A nanobody against the E3 ubiquitin ligase TRIM40

The target is TRIM40, an E3 ubiquitin ligase from the nasuta subgroup, represented by what may be a single domain.

Target sequence: MNADSDVCPICLCPKRRIVSIRCKHTFCKNCLKDYYAISDVKTCPMCRAPFEYYIRESFGSIRIVFLN

Starting nanobody (VHH) sequence: QVQLVESGGGLVQAGDSLRLSCAASGRTSGILHMAWFRQAPGKEREFVAAIAWFGSGTYYADSVRGRFTISKDNAKNTVNLRMNSLKSEDTAIYYCAARWATGGPNILYPEGYDYWGQGTQVTVSS

Structure prediction before any mutation:
Amino acid sequence: MNADSDVCPICLCPKRRIVSIRCKHTFCKNCLKDYYAISDVKTCPMCRAPFEYYIRESFGSIRIVFLN
Amino acid sequence: QVQLVESGGGLVQAGDSLRLSCAASGRTSGILHMAWFRQAPGKEREFVAAIAWFGSGTYYADSVRGRFTISKDNAKNTVNLRMNSLKSEDTAIYYCAARWATGGPNILYPEGYDYWGQGTQVTVSS
């Protein structure tokens, strides 16, 4: 499996409602939220970097949404 | 600690179907993917199929695509492999594996998986 393109590393489906975290890896918003809620490690599924928020970008604006 | 227990292996004839099950227990909160691997005598352990624990994505080795179906039941913490149109080449020990968030990104290799079951033998006679 190639994890770099349009496929979400969590659900293995095409990414939808794409968000990023501090390490710049991207995921489906809902997949990341579900993962964070039940995972006891709270780290990026791709690189293990810890995170506590995700970033959503639209039309030149940036929103930071905390997951805890 | 996650424990994985496979069941459903056996001796069948070519063309038959079998259903393998894998039950996960313990600290399952970190599981990202579940997969089946197999190992034939004298060969390396090879990837068969994987399923995302979140969502519905699946991925299959080319040799089994169209014949095998991986599925899950999150409420029961189980993963199943339905194997149709079995061939003698499918004879192997089948292992259930779980990939935690700390594993590598490559779901096709054993090194990407943190927990393993004991294996269940599938033998296909012609």

The site on the target comprises the N-terminus, a loop from Pro9 to Cys13, a helical face bearing Asp34, Tyr35 and Ile38, and loop segments from Ser39 to Arg48. The nanobody meets it with all three complementarity-determining regions (CDRs). Numbering is sequential along each chain and follows no antibody scheme.

All structures and effects described here come from computation, not experiment. Each trial mutates the running best, initially the starting nanobody, and is compared with it.

In the first trial, the binder bearing lysine in place of Gly30 and tyrosine in place of Asn106 is predicted to perform like the running best. Lys30 in CDR1 forms a salt bridge with the target's Asp40, where glycine had no stable contact. In CDR3, Tyr106 trades a glancing contact with the target's Met1 for packing against its Met46, while the binder's Tyr59 loses Met1. Gains and losses may cancel, and neither mutation is kept.

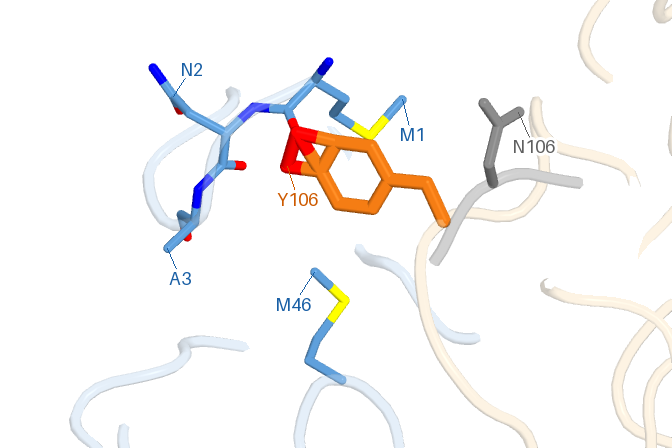
Tyrosine (orange) in place of Asn106 (gray), with the target's Met1 and Met46 in blue. The close-ups each come from a single predicted structure, whose polar contacts are dashed; the description keeps to bonds found in a majority of the models.

For tyrosine in place of His33 with valine in place of Thr102, the predicted effect is about null. His33 in CDR1 hydrogen-bonds to the backbone of the target's Pro9 and Ile10 and packs against its Leu12, while Thr102 in CDR3 grazes its Arg48. The variant cannot be placed reliably, so the tie is weak evidence that histidine is dispensable. The running best stands.

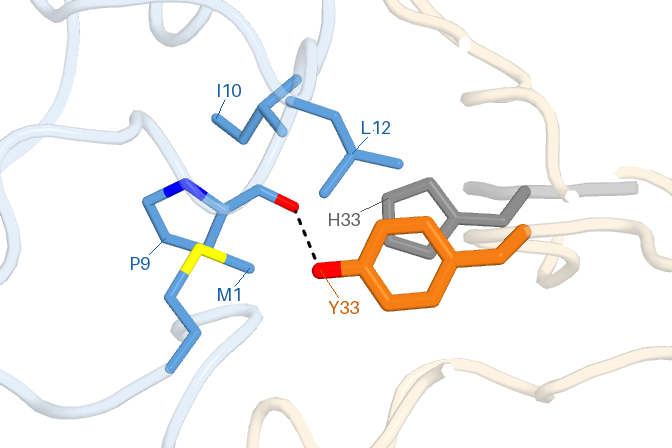
Tyrosine in place of His33, with the target's Pro9, Ile10 and Leu12.

Where valine replaces Trp100 and proline replaces Asn106, predicted affinity climbs. The old CDR3 residues only brush the target's Asp40 and Met1, respectively, and the new ones make no lasting contact. Elsewhere, the binder's Thr102 gains a backbone-to-backbone hydrogen bond with the target's Pro45, and its Ile107 loses Met1. Valine and proline both restrict the backbone and may favor a loop shape that fits, though their contributions cannot be separated. This variant becomes the running best.

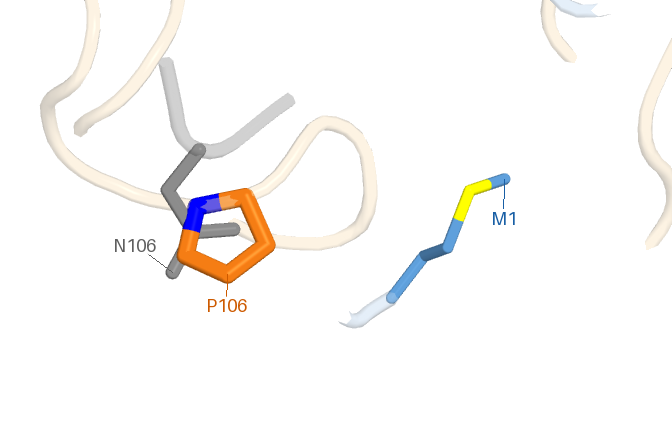
Proline in place of Asn106, with the target's Met1.

Engineered into the running best, methionine in place of Thr102 loosens predicted binding. The backbone bond to the target's Pro45 survives, so the contacts do not explain the loss. Threonine stays.

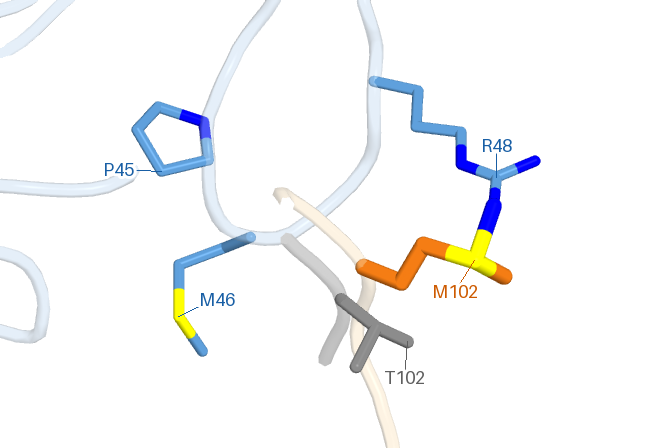
Methionine in place of Thr102, with the target's Pro45, Met46 and Arg48.

For arginine in place of Leu32 with histidine in place of Gly57, the prediction is greatly reduced binding. Leu32 in CDR1 rests on the target's Tyr35 and Pro45, and Gly57 in CDR2 hydrogen-bonds backbone to backbone with its Cys11. The variant has no dependable pose and is dropped. A charge on a nonpolar patch or a side chain at a close backbone approach could each be responsible.

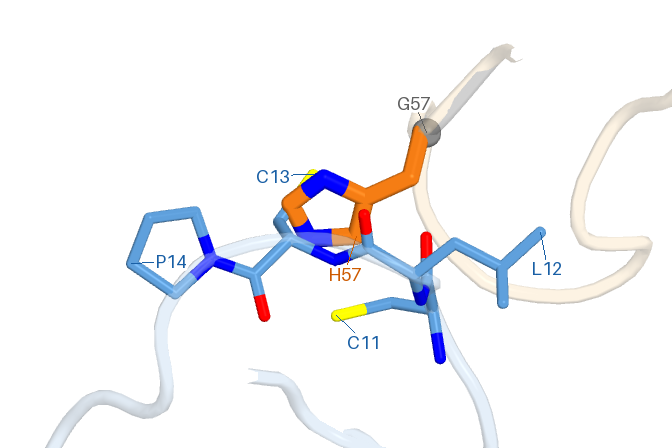
Histidine in place of Gly57, overlaid on the earlier pose beside the target's Cys11 to Pro14.

The binder bearing leucine in place of Phe54 and valine in place of Thr102 is predicted to underperform the running best. Phe54 in CDR2 spans the target's Ile10, Asp34, Tyr35 and Ile38, whereas the smaller leucine misses Asp34. Val102 keeps its backbone bond and adds packing on the target's Pro45 and Met46. Losing the broad aromatic ring is a plausible but unisolated cause, and neither mutation is retained.

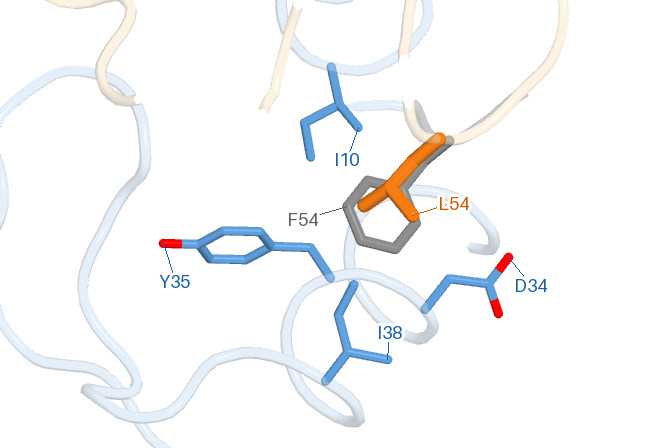
Leucine in place of Phe54, with the target's Ile10, Asp34, Tyr35 and Ile38.

The computed effect of tryptophan in place of Ser29 with isoleucine in place of Gly103 is strongly unfavorable. In the running best, Ser29 in CDR1 lies against the target's Ile38 and hydrogen-bonds to its Asp40, while Gly103 in CDR3 makes a backbone bond with its Met46. Both sites may lack room for bulk, although the variant's placement is too uncertain to show this. It is set aside.

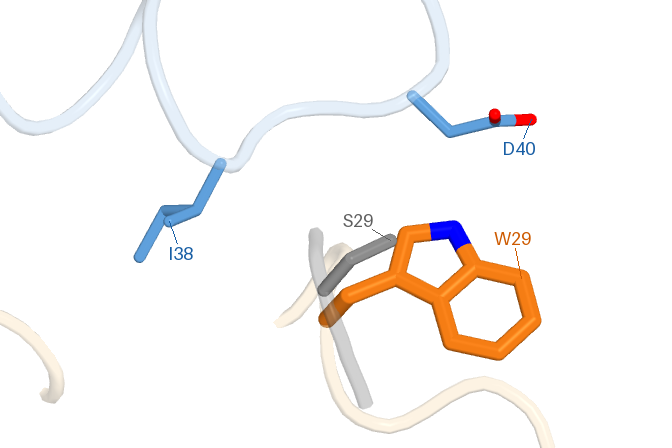
Tryptophan in place of Ser29, with the target's Ile38 and Asp40.

Where arginine alone replaces Gly103, predicted affinity slips. With no trustworthy pose, the fate of the bond to the target's Met46 is unknown. Here the loss belongs to one position, suggesting that glycine's small size or backbone freedom suits this close approach. Glycine remains.

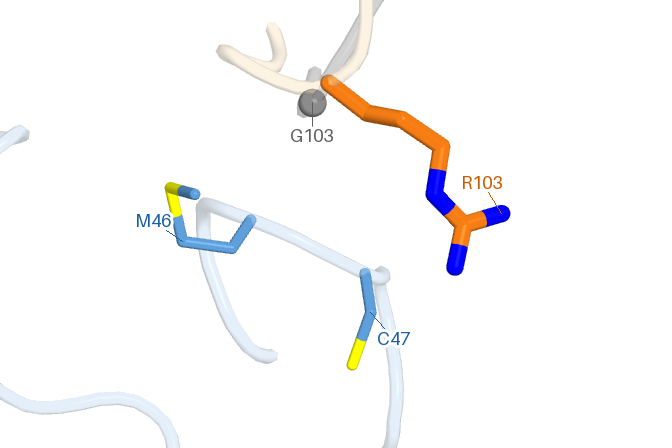
Arginine in place of Gly103, with the target's Met46 and Cys47.

Introduced together into CDR2, aspartate in place of Gly57 and arginine in place of Tyr59 greatly loosen predicted binding. The variant cannot be positioned with confidence and is discarded. Tyr59 has no persistent contact in the running best, whereas Gly57 bonds to the target's Cys11. Both variants that give position 57 a side chain fare badly, which points to glycine without isolating it.

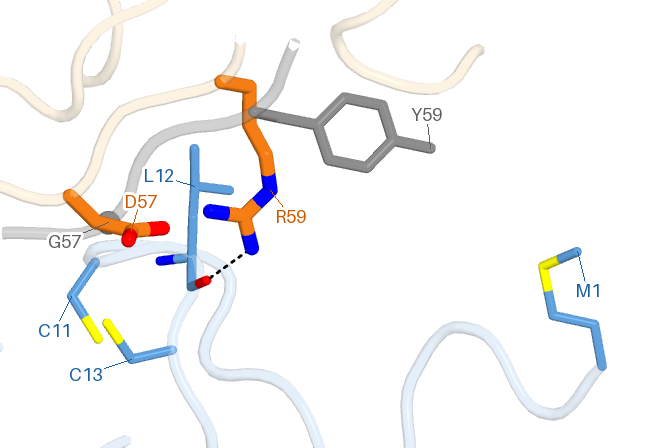
Aspartate in place of Gly57 and arginine in place of Tyr59, with the target's Met1, Cys11 and Leu12.

For glutamate in place of Ala52 with isoleucine in place of Gly103, the prediction is much weaker binding. Ala52 in CDR2 fits against the target's Cys11 and Leu12, where a longer, charged side chain would probably be crowded and poorly hydrated. The pose is uncertain, however, and losing Gly103 may account for much of the decline. Neither mutation is kept.

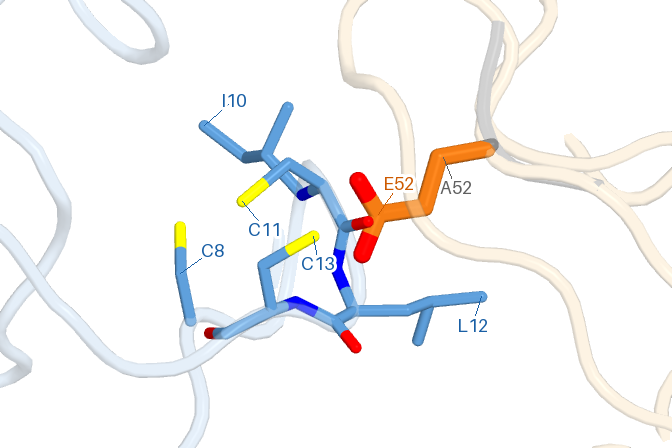
Glutamate in place of Ala52, overlaid on the earlier pose near the target's Cys11 and Leu12.

The binder bearing aspartate in place of Ser29 and asparagine in place of Thr102 is predicted to fall far short of the running best. Aspartate puts a negative charge where serine hydrogen-bonds to the target's acidic Asp40, so repulsion is plausible. Asparagine might also disturb the backbone bond to the target's Pro45. No reliable pose settles the matter, and the running best is unchanged.

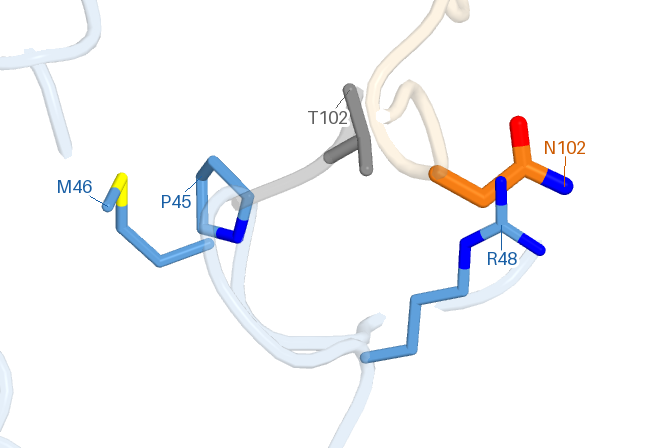
Asparagine in place of Thr102, overlaid on the earlier pose by the target's Pro45, Met46 and Arg48.

The computed effect of phenylalanine in place of Tyr59 with threonine in place of Ile107 is unfavorable. Phenylalanine removes a hydroxyl with no steady target partner, while threonine puts a smaller, polar group where Ile107 in CDR3 packs against the target's Leu12. Weaker hydrophobic contact is a reasonable inference, though the variant's pose is doubtful. It is not carried forward.

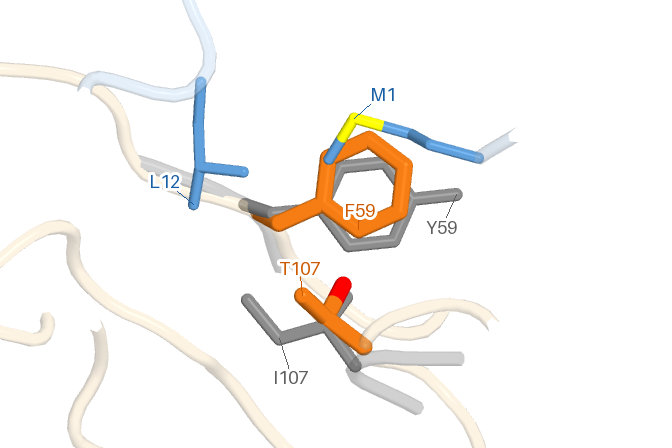
Threonine in place of Ile107 and phenylalanine in place of Tyr59, with the target's Met1 and Leu12.

Where arginine replaces Val100 and glycine replaces Ile107, predicted affinity falls. Position 100 still has no stable partner, the contact with the target's Leu12 disappears, and the binder shifts. Its Ala101 gains the target's Tyr35, Ile38 and Ser39, but its Ser29, Leu32 and Phe54 lose the target's Asp40, Pro45 and Ile10, respectively. Together with the preceding trial, this suggests that Ile107 helps anchor the pose. Both mutations are dropped.

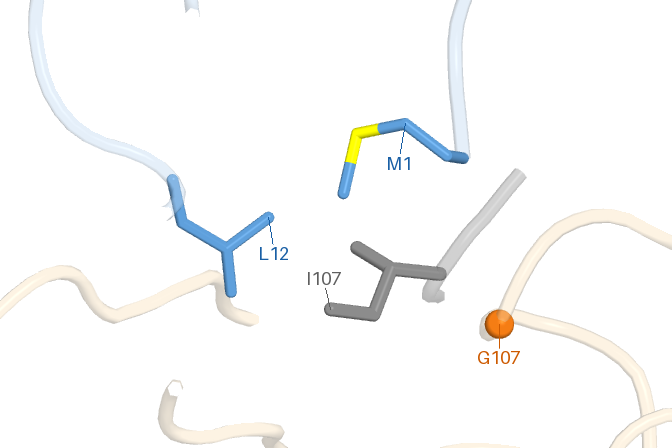
Glycine in place of Ile107, with the target's Met1 and Leu12.

Engineered into CDR2, phenylalanine in place of Gly55 and valine in place of Ser56 loosen predicted binding. Both original residues skim the target's Cys11, and Ser56 also its Cys13. Bulkier residues may crowd this edge or distort the binder's loop, but the variant has no secure pose to examine. The running best stands.

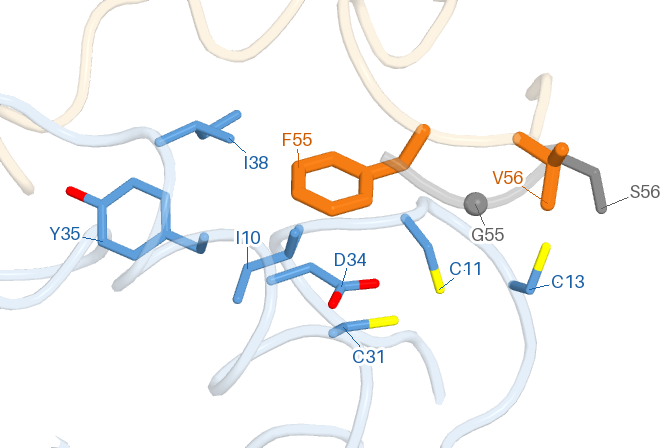
Phenylalanine in place of Gly55 and valine in place of Ser56, with target residues including Cys11 and Cys13.

For tyrosine in place of Pro106, the prediction is reduced binding. Proline has no lasting target contact, and the variant's placement is uncertain. Tyrosine was tolerated in the first trial, where it replaced asparagine alongside another mutation, so the loss may reflect proline's hold on the loop more than any clash. Proline stays.

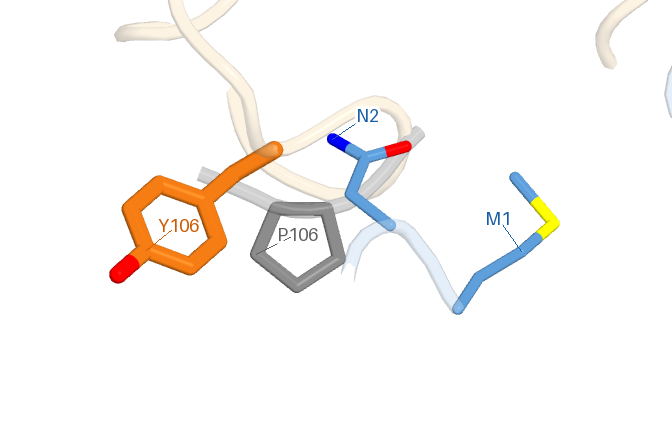
Tyrosine in place of Pro106, with the target's Met1 and Asn2.

The binder bearing leucine in place of Trp53 is predicted to outperform the running best by a wide margin. Neither residue makes stable contact with the target, so the contacts leave this gain unexplained. The smaller side chain may let CDR2 settle better, since the binder's Ala52 and Phe54 lie on either side. This variant becomes the running best.

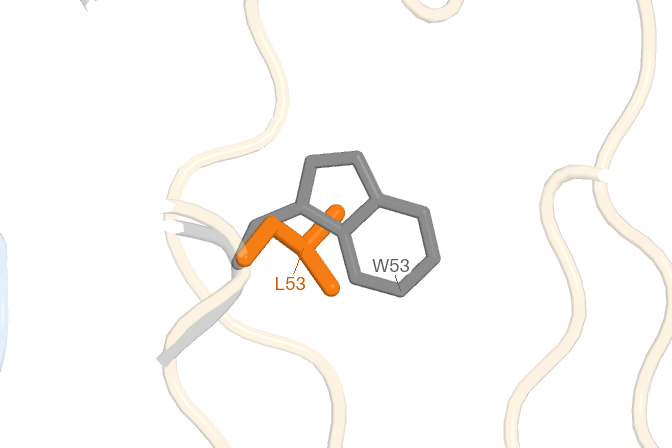
Leucine in place of Trp53, with no target residue near enough to be drawn.

The computed effect of arginine in place of Leu32 with leucine in place of Ala52 is strongly unfavorable. Arginine brings charge to the patch formed by the target's Ile10, Tyr35 and Pro45, and leucine adds bulk against its Cys11 and Leu12. Either could be disruptive, consistent with the earlier mutations at these positions. The variant lacks a reliable pose and is set aside.

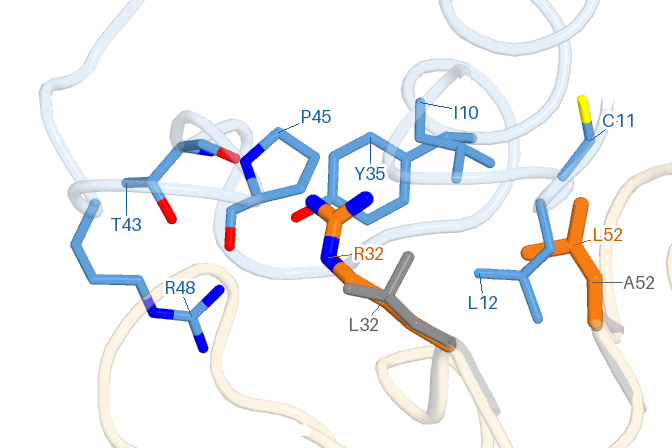
Leucine in place of Ala52 and arginine in place of Leu32, overlaid on the earlier pose with the target's Ile10, Cys11, Leu12, Tyr35 and Pro45.

Where serine replaces Gly30 and leucine replaces Pro105, predicted affinity climbs. Neither original residue has a steady contact in the running best. Ser30 now packs against the target's Val41, and Leu105 grazes its Met1. The binder's Asp114 also gains a salt bridge with the target's Arg48, while its Thr102 loses packing on the target's Pro9. The gain may come from a broader interface, but cannot be assigned to either mutation. Both are kept.

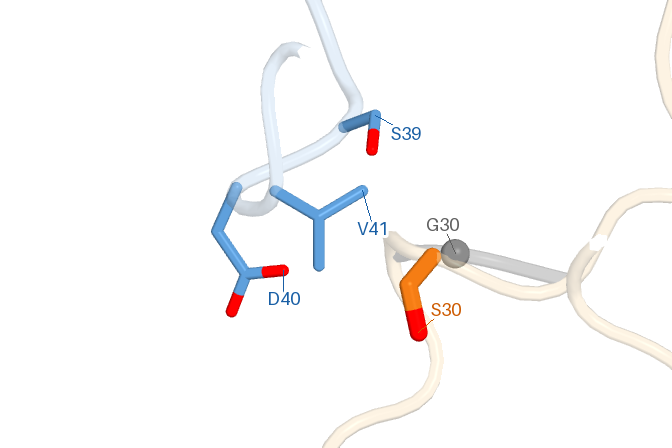
Serine in place of Gly30, with the target's Ser39, Asp40 and Val41.

This variant is the overall best, carrying Ser30, Leu53, Val100, Leu105 and Pro106. Its interface is modelled with confidence, and it is predicted to bind far better than the starting nanobody.

Final sequence: QVQLVESGGGLVQAGDSLRLSCAASGRTSSILHMAWFRQAPGKEREFVAAIALFGSGTYYADSVRGRFTISKDNAKNTVNLRMNSLKSEDTAIYYCAARVATGGLPILYPEGYDYWGQGTQVTVSS

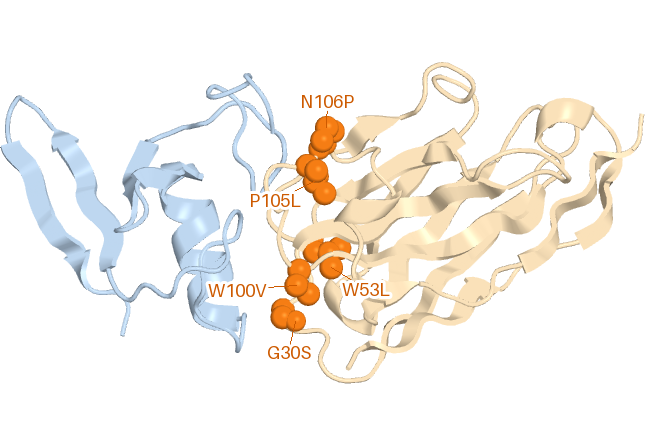
The final complex, with the target pale blue, the binder pale orange and the mutated side chains as orange spheres.

The predictions favor a binder that covers this target's nonpolar surface: Leu32 on the target's Ile10, Tyr35 and Pro45, aromatic Phe54 across its helix, and small Ala52 and hydrophobic Ile107 against its Leu12. They favor close backbone pairing, with the binder's Gly57, Thr102 and Gly103 meeting the target's Cys11, Pro45 and Met46, respectively, and its His33 bonding to the target's Pro9 and Ile10. Around this core, the binder's small, uncharged Ser29 and Ser30 lie on the target's Ile38 and Val41, and its Arg27 and Asp114 pair with the opposite charges of the target's Asp40 and Arg48.

The predictions disfavor side chains at the binder's positions 57 and 103, charge at 32, bulk or charge at 29 and 52, and smaller residues at 54 and 107, although much of this evidence comes from paired mutations. They also favor leucine at 53 and proline at 106, so residues that make no steady contact with the target deserve attention too.